The starting design was a 120-residue nanobody that sat against a mostly helical face of a YCII-related domain-containing protein from Cyanobacteriota.

Target sequence: MAWFIKHETFTPQTAELSLDQRRPHLEAHRAWVEQQGAEGRRIRSGFLVDEQRRPGGGGLLIFEAASYTEALAWVQQDPMIQAGLVSWTLQQWIPVSGDGWP

Starting nanobody: DVQLVESGGGLVQAGGSLRLSCAASGFTFSDAQMYWGRQAPGKGREWVSFITAKGGITAYASSVKGRFTISRDNAKNTLYLQMNNLKPEDTALYYCAKLSVSDKSRSYSWGQGTQVTVSS

The two are predicted to dock like this:
């Protein structure tokens, strides 16, 4: 088993939507993550803020998967990705120091 | 052209139920995430509920969670909202919506709406 990081940001066109117009997509993403966690996938989900605690640095999804191929297939089930609302990258996290747990 | 036509609204007493329908055409309904929204008199538009294209994930605004149920029938190109235990504050114009996505824009397409009026 390995750990993967999906980093995502709203596309510029999606960022033009109001917060109320974006909120249902954020809730759908949260619901999907909760369902997947309840089915046994180890997941950490959060978002990045700047020094003034303003969002815009994007969301992080940190999760365990057996391979990059499985991880890639799995993240594409995310309602935000399926709707084309975010740009995203997927990378494996290789611990170098610390406790080795994300 | 995206067309969304809502129906099923009406006058109902508090505690009652209504079922709204939204007939969709002009796009591949089974590939689209769908939404219900509402606008009360003198207020801004607010989202109510969301459903993924295959129906596996739903979400609700906190004010309606536990009382409203979104569903879809992809064979009939129809979106539904079952509204139970209605309250006077649910009085609003209800509309269904689809997010349209292109390389250049994100925009909602809305129906004309169906009026729901809840009397106390």
């Amino acid at each position: 088993m390995a750990w993967f990081i999906k980093h995502e940001t709203f596309t510029p066109q999606t960022a033009e939507l109001s917060l109320d117009q974006r909120r249902p997509h954020l809730e759908a993403h949260r619901a999907w993550v909760e369902q997947q966690g309840a089915e046994g996938r180890r997941i950490r989900s959060g978002f990045l803020v700047d020094e003034q605690r303003r969002p815009g640095g994007g969301g992080l999804l940190i999760f365990e998967a057996a391979s990059y191929t499985e991880a890639l297939a799995w993240v594409q089930q995310d309602p935000m990705i399926q709707a084309g609302l975010v740009s995203w990258t997927l990378q494996q996290w290789i611990p170098v120091s610390g406790d080795g747990w994300p | 052209d995206v067309q969304l036509v809502e129906s099923g609204g009406g006058l109902v007493q508090a505690g009652g139920s209504l079922r709204l329908s939204c007939a969709a055409s002009g796009f591949t309904f089974s590939d689209a995430q769908m939404y219900w929204g509402r606008q009360a008199p003198g207020k801004g538009r607010e989202w109510v509920s969301f459903i993924t294209a295959k129906g596996g994930i739903t979400a609700y605004a906190s004010s309606v969670k536990g009382r409203f149920t979104i569903s879809r029938d992809n064979a009939k190109n129809t979106l539904y909202l079952q509204m139970n235990n209605l309250k006077p504050e649910d009085t609003a114009l209800y509309y269904c919506a689809k997010l349209s996505v292109s390389d250049k824009s994100r925009s909602y397409s809305w129906g004309q709406g169906t009026q729901v009026t809840v009397s106390s």

Numbering runs sequentially along each chain and follows no antibody scheme. The binder's Tyr35, Trp47, Phe50, Ile57 and Ala59 lay along the target helix running through Pro24, His25, Ala28 and Trp32. Its Gln33 and Thr52 met a second patch around target Pro79, while CDR3 reached target Gln13, Leu17, Gln21 and Leu85. All structures and binding effects described here, however plausible, were computed and not measured. Each mutant carried replacements in the binder and was compared with the reference, the best design up to that point.

With arginine 106 to valine, the modelled complex seemed more tightly bound. In CDR3, the arginine had hydrogen-bonded to target Thr11, Thr14 and the Gly84 backbone. Valine gave up those bonds, kept the packing against target Gln13, Thr14 and Leu17, and added Leu85, while binder Leu99 gained target His25. A compact nonpolar side chain may have suited the two target leucines better than a charged one. This mutant became the reference.

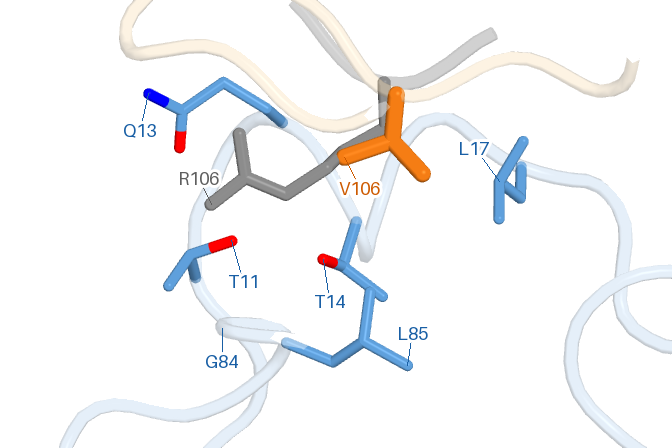
Arginine 106 (gray) to valine (orange), with target Thr11, Gln13, Thr14, Leu17, Gly84 and Leu85 in blue. Dashes in these pictures mark polar contacts in a single prediction; the discussion ignores those that don't recur across predictions.

Leucine 99 to valine together with tyrosine 108 to glycine was predicted to strongly disfavor complex formation. In the reference CDR3, Leu99 had rested on target His25 and Leu85, and Tyr108 had lain against target Gln21, hydrogen-bonding to its backbone and to His25. The mutant could not be placed reliably. Both replacements removed contact surface, a plausible cause, but their effects could not be separated.

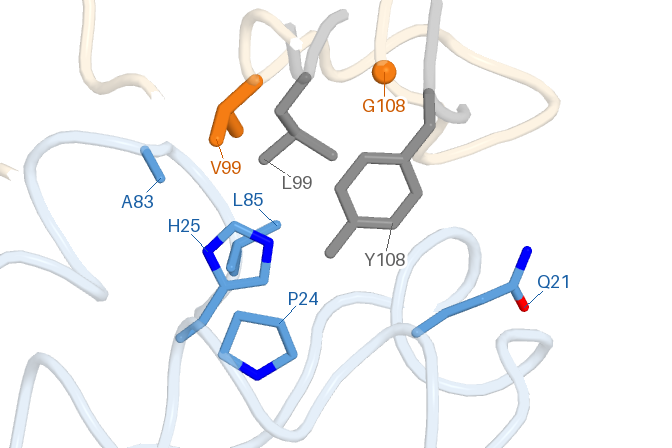
Leucine 99 to valine and tyrosine 108 to glycine, with target Gln21, Pro24, His25, Ala83 and Leu85.

Relative to the reference, aspartate 103 to leucine plus tyrosine 108 to phenylalanine seemed to disfavor the computed complex greatly. Asp103, in CDR3, had bonded to target Gln13 through its backbone, which leucine could in principle also do, while phenylalanine lacked the tyrosine's hydrogen-bonding hydroxyl. No dependable bound structure emerged to show which change mattered.

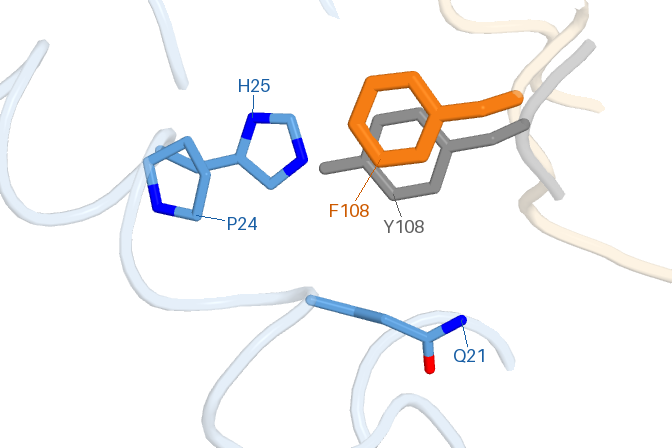
Tyrosine 108 to phenylalanine, with target Gln21, Pro24 and His25.

The verdict on phenylalanine 50 to valine with isoleucine 57 to tryptophan was reduced predicted binding. In CDR2, position 50 traded target Ala28 for Pro24, and Trp57 added target Pro79 to the isoleucine's contacts with Ala31, Trp32 and Gln35. Binder Gln33 lost its hydrogen bond to the Pro79 backbone. The bulky ring may have disturbed that patch, although the valine could equally have been responsible.

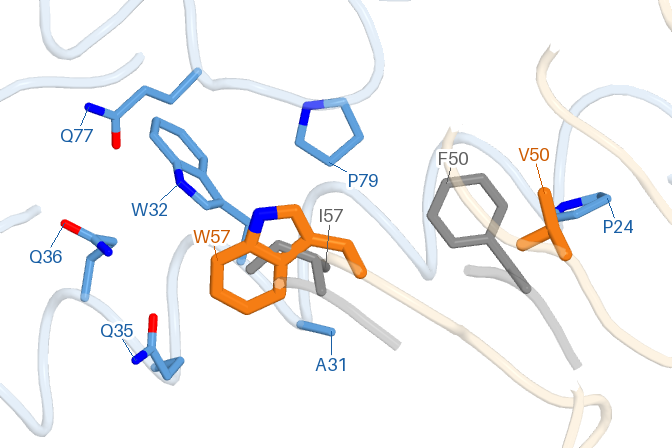
Phenylalanine 50 to valine and isoleucine 57 to tryptophan, with target Pro24, Ala31, Trp32, Gln35 and Pro79.

Within the binder, valine 101 to tryptophan sharply decreased the predicted affinity. This CDR3 valine had only grazed target Ala83, Gly84 and Leu85, so it had little contact to lose. The mutant's position on the target was uncertain, and the contacts did not explain the drop.

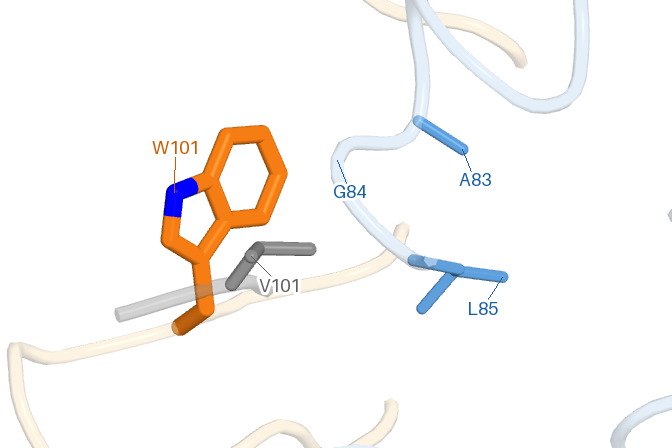
Valine 101 to tryptophan, with target Ala83, Gly84 and Leu85.

With glutamine 33 to phenylalanine and phenylalanine 50 to isoleucine, the modelled complex seemed far more tightly bound. Position 33, in CDR1, exchanged a hydrogen bond to the target Pro79 backbone for ring packing across Pro79, Gln82 and Ala83. Ile50 kept target Ala28 and added Pro24 and His25. The backbone of binder Trp47 gained a bond to target Asp20, binder Ile57 traded target Gln35 for Pro79, and binder Leu99 left His25. Better nonpolar coverage of the target's prolines and alanines probably helped. Both replacements were carried forward.

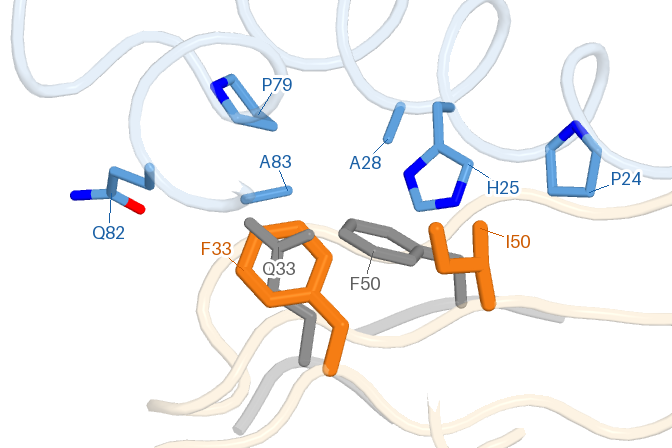
Glutamine 33 to phenylalanine and phenylalanine 50 to isoleucine, with target Pro24, His25, Ala28, Pro79, Gln82 and Ala83.

Phenylalanine 33 to isoleucine was expected to disfavor complex formation. The isoleucine still met target Ala83 but no longer covered Pro79 or Gln82. This suggested that nonpolar character alone was not enough, and that the broad, flat ring was useful because it spanned the whole patch.

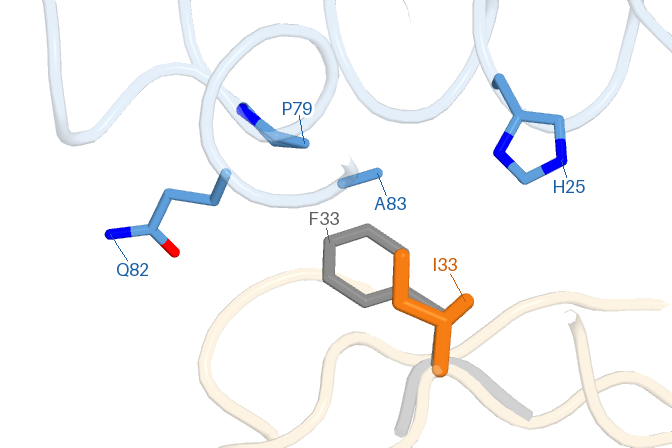
Phenylalanine 33 to isoleucine, with target His25, Pro79, Gln82 and Ala83.

Relative to the reference, glycine 55 to tyrosine seemed to leave predicted complex formation about the same. The CDR2 glycine had made no lasting contact, whereas tyrosine lay against target Gln77 and Gln82. Meanwhile binder Ile57 lost target Pro79, binder Leu99 moved from target Leu85 to His25, and binder Tyr108 lost its bond to His25. Gains and losses may have cancelled, and the glycine stayed.

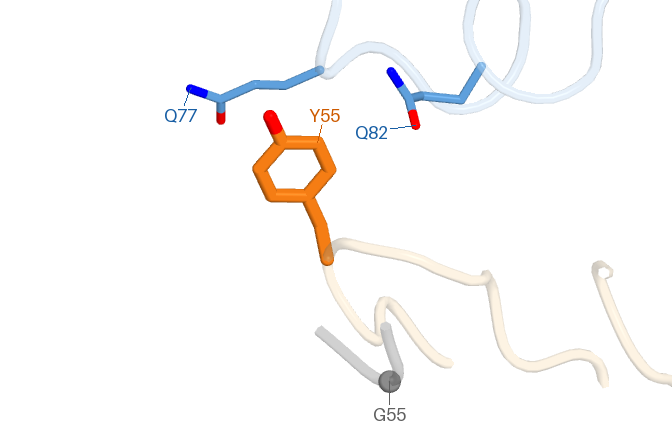
Glycine 55 to tyrosine, with target Gln77 and Gln82 and the old binder superimposed on the new pose.

The verdict on tyrosine 108 to phenylalanine alone was essentially unchanged computed binding. The ring stayed against target Gln21, while the hydrogen bonds to that residue's backbone and to target His25 disappeared. The hydroxyl therefore appeared dispensable here. The earlier loss with this replacement might have reflected its partner, Leu103, or the older reference. Tyrosine was retained.

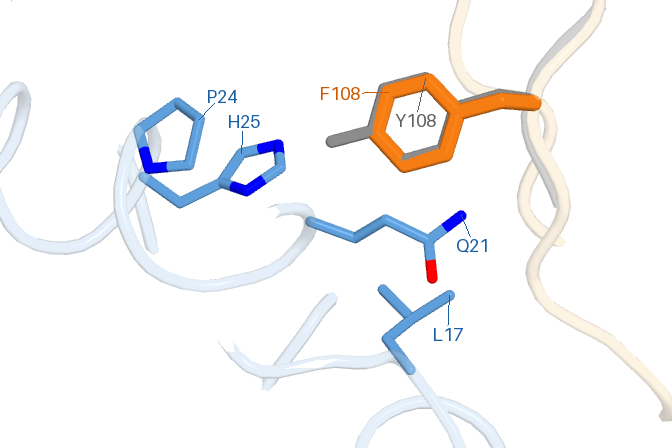
Tyrosine 108 to phenylalanine, with target Leu17, Gln21, Pro24 and His25.

In the binder's CDR2, threonine 58 to arginine did not appreciably alter the predicted affinity. Both side chains merely brushed target Ala31, so the new charge apparently found no partner. The backbone bond from binder Trp47 to target Asp20 was lost without evident cost. The reference stood.

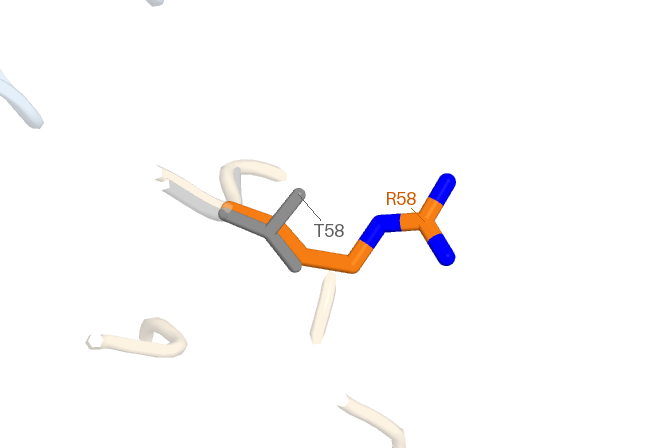
Threonine 58 to arginine, with no target residue near enough to draw.

With glycine 56 to tyrosine, the modelled complex seemed about as tightly bound. This CDR2 position remained at the fringe of target Gln35 even with a large ring, and neighboring binder Ile57 lost target Ala31. Bulk that made no real contact seemed to offer nothing, and it was not kept.

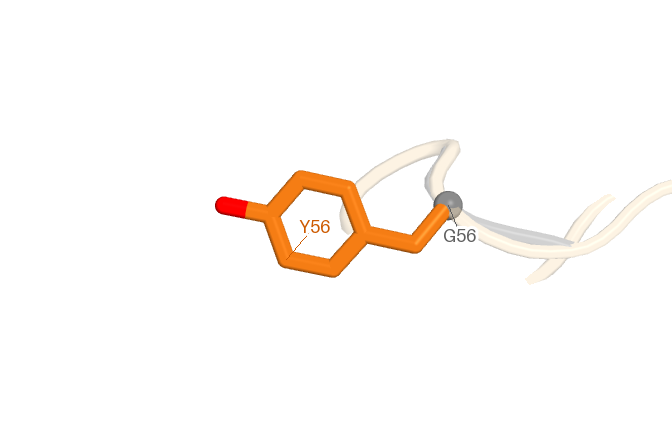
Glycine 56 to tyrosine, with no target residue close enough to appear.

Lysine 104 to serine was predicted to leave complex formation largely unaffected. Either residue only skimmed target Gln13, which suggested that neither length nor positive charge mattered much at this point in CDR3. The lysine remained.

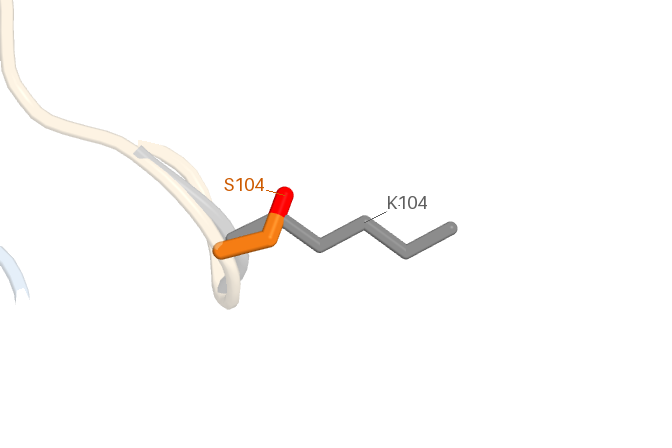
Lysine 104 to serine, with no target residue within drawing range.

Relative to the reference, aspartate 103 to arginine seemed to make little difference to the computed complex. Both residues hydrogen-bonded to target Gln13 through their own backbone, which probably explained why even a charge reversal was tolerated. The aspartate was kept.

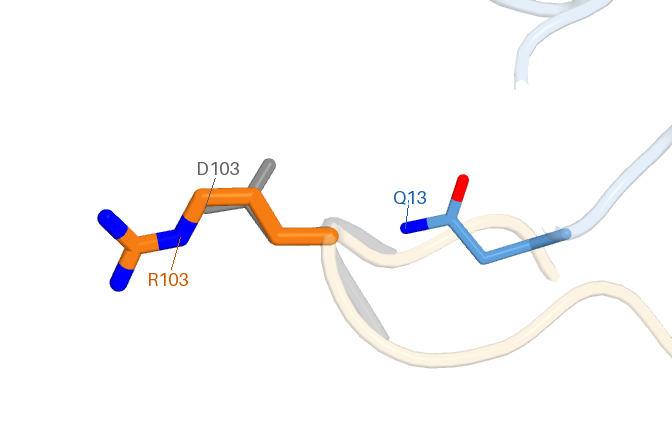
Aspartate 103 to arginine, with target Gln13.

The verdict on valine 101 to tryptophan, now made alongside Phe33 and Ile50, was improved predicted binding. Where valine had hardly reached target Ala83, Gly84 and Leu85, tryptophan settled on Gly84, whose lack of a side chain may have let the ring lie close. Binder Val106 exchanged its packing on target Gln13 for a hydrogen bond between their backbones, and binder Tyr108 gained target Leu17 while losing its bond to His25. The same replacement had fared far worse before positions 33 and 50 changed, so its value apparently depended on the surrounding interface. This mutant became the reference.

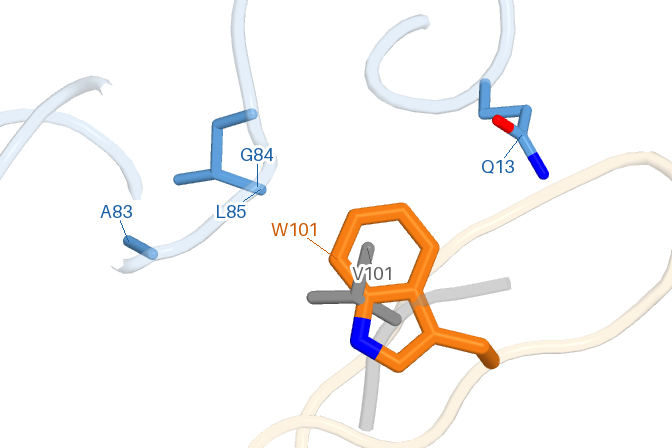
Valine 101 to tryptophan, with target Gln13, Ala83, Gly84 and Leu85.

Within the binder, isoleucine 57 to tyrosine with tyrosine 108 to threonine greatly decreased the expected affinity. Ile57 had bridged target Ala28, Ala31, Trp32 and Pro79, and Tyr108 had covered target Leu17 and Gln21. The mutant had no convincing bound arrangement. Crowding at 57, loss of the ring at 108, or both could have been the cause.

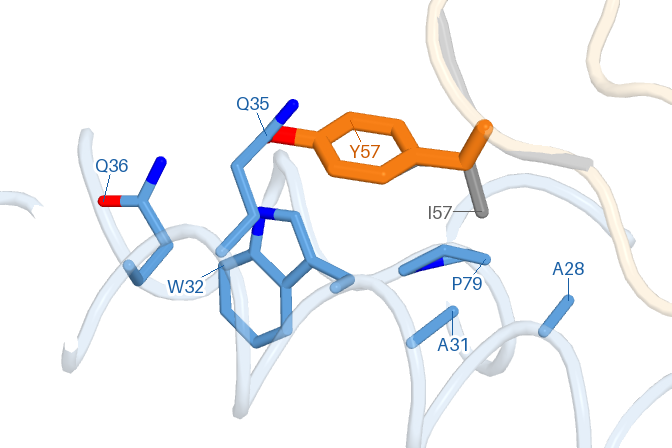
Isoleucine 57 to tyrosine, overlaid on the earlier design's pose, with target Ala28, Ala31, Trp32, Gln35 and Pro79.

With tyrosine 108 to histidine, the modelled complex seemed more loosely bound. Histidine still lay against target Gln21 and hydrogen-bonded to it, but lost the bond to its backbone and the contact with Leu17. Binder Ile50 and Val106 also slipped off target Ala28 and Leu85, respectively. The smaller, more polar ring probably filled this site less well.

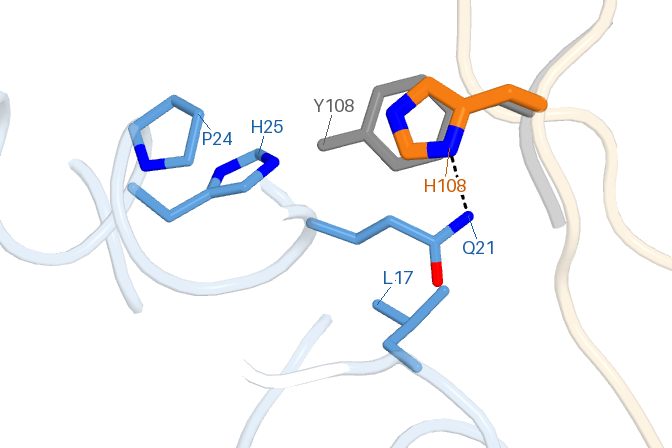
Tyrosine 108 to histidine, with target Leu17, Gln21, Pro24 and His25.

Leucine 99 to arginine combined with tyrosine 108 to tryptophan was predicted to disfavor complex formation severely. Leu99 had made a nonpolar contact with target Leu85, and Tyr108 had fitted against target Leu17 and Gln21. A charge beside Leu85 or an oversized ring at 108 might have been disruptive, but the mutant's structure was too uncertain to tell.

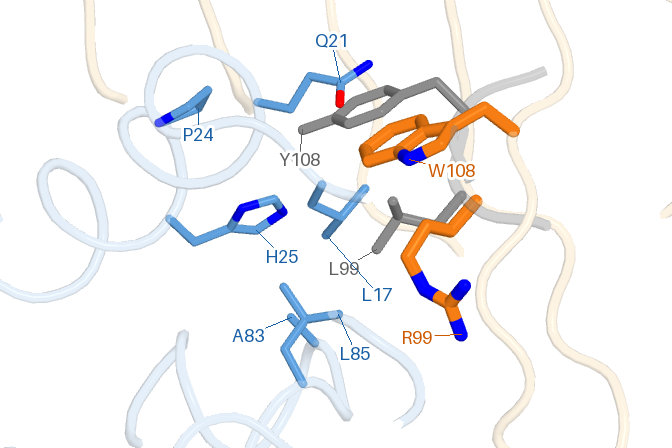
Leucine 99 to arginine and tyrosine 108 to tryptophan, overlaid on the earlier design's pose, with target Leu17, Gln21, His25 and Leu85.

Relative to the reference, tyrosine 108 to lysine seemed to disfavor the computed complex strongly. Lysine scarcely reached target Gln21 and kept neither the backbone bond nor the packing on Leu17. Binder Phe33 and Val106 picked up target His25 and Gln13, but binder Trp47, Ile50 and Ile57 lost target Asp20, Ala28 and Pro79, respectively. A flexible, charged chain appeared to be a poor substitute for a flat ring.

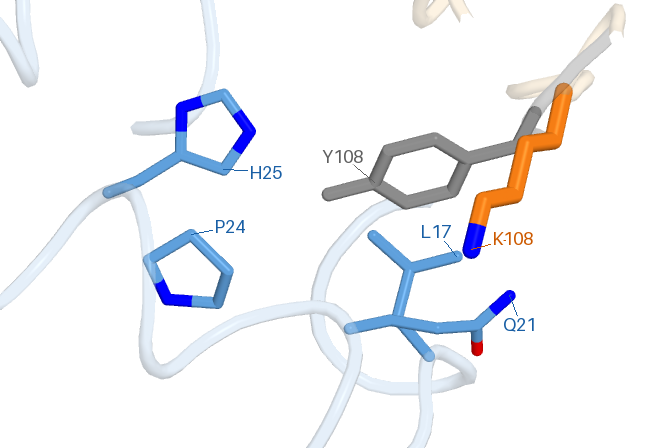
Tyrosine 108 to lysine, with target Leu17, Gln21, Pro24 and His25.

The verdict on alanine 59 to arginine was greatly reduced predicted binding. The CDR2 alanine had sat against target Glu27. Although arginine could in principle pair with that acid, no trustworthy placement was found. There may have been too little room against the helix, or repulsion from nearby target Arg30.

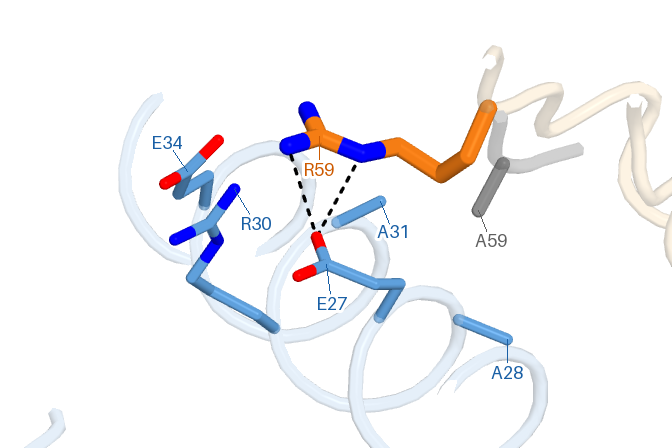
Alanine 59 to arginine, with target Glu27, Ala28, Arg30, Ala31 and Glu34.

The best design overall combined arginine 106 to valine, glutamine 33 to phenylalanine, phenylalanine 50 to isoleucine and valine 101 to tryptophan. It was predicted to bind far better than the start, with a confidently modelled interface.

Final nanobody: DVQLVESGGGLVQAGGSLRLSCAASGFTFSDAFMYWGRQAPGKGREWVSIITAKGGITAYASSVKGRFTISRDNAKNTLYLQMNNLKPEDTALYYCAKLSWSDKSVSYSWGQGTQVTVSS

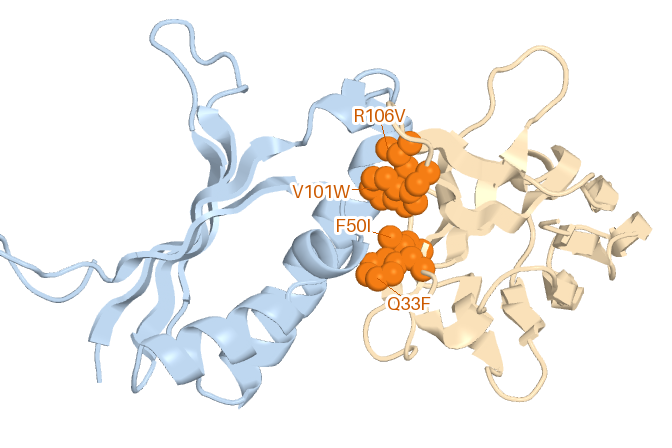
The whole final complex, with the target pale blue, the binder pale orange and the side chains that differ from the start as orange spheres.

Against this target, the predictions favored fitted nonpolar packing, even at the expense of side-chain hydrogen bonds. They preferred an aromatic ring at binder position 33, over target Pro79, Gln82 and Ala83. Along the target helix from Pro24 to Trp32, they favored a small residue at 59 and isoleucines at 50 and 57, though those two were only ever changed in double mutants. Binder Tyr35 and Trp47 also lay on this helix but were never varied. In CDR3, the favored set was a compact valine at 106 by target Leu17 and Leu85, the retained leucine at 99, and tyrosine at 108 against target Gln21, where phenylalanine also served when tested alone. Tryptophan at 101, over target Gly84, helped only once Phe33 and Ile50 were present.

The predictions argued against lysine or histidine at binder position 108, arginine at 59, and trading the ring at 33 for isoleucine. They offered little reward for the added bulk or altered charge tried singly at 55, 56, 58, 103 and 104, and they supported retesting a rejected replacement after the rest of the interface had changed.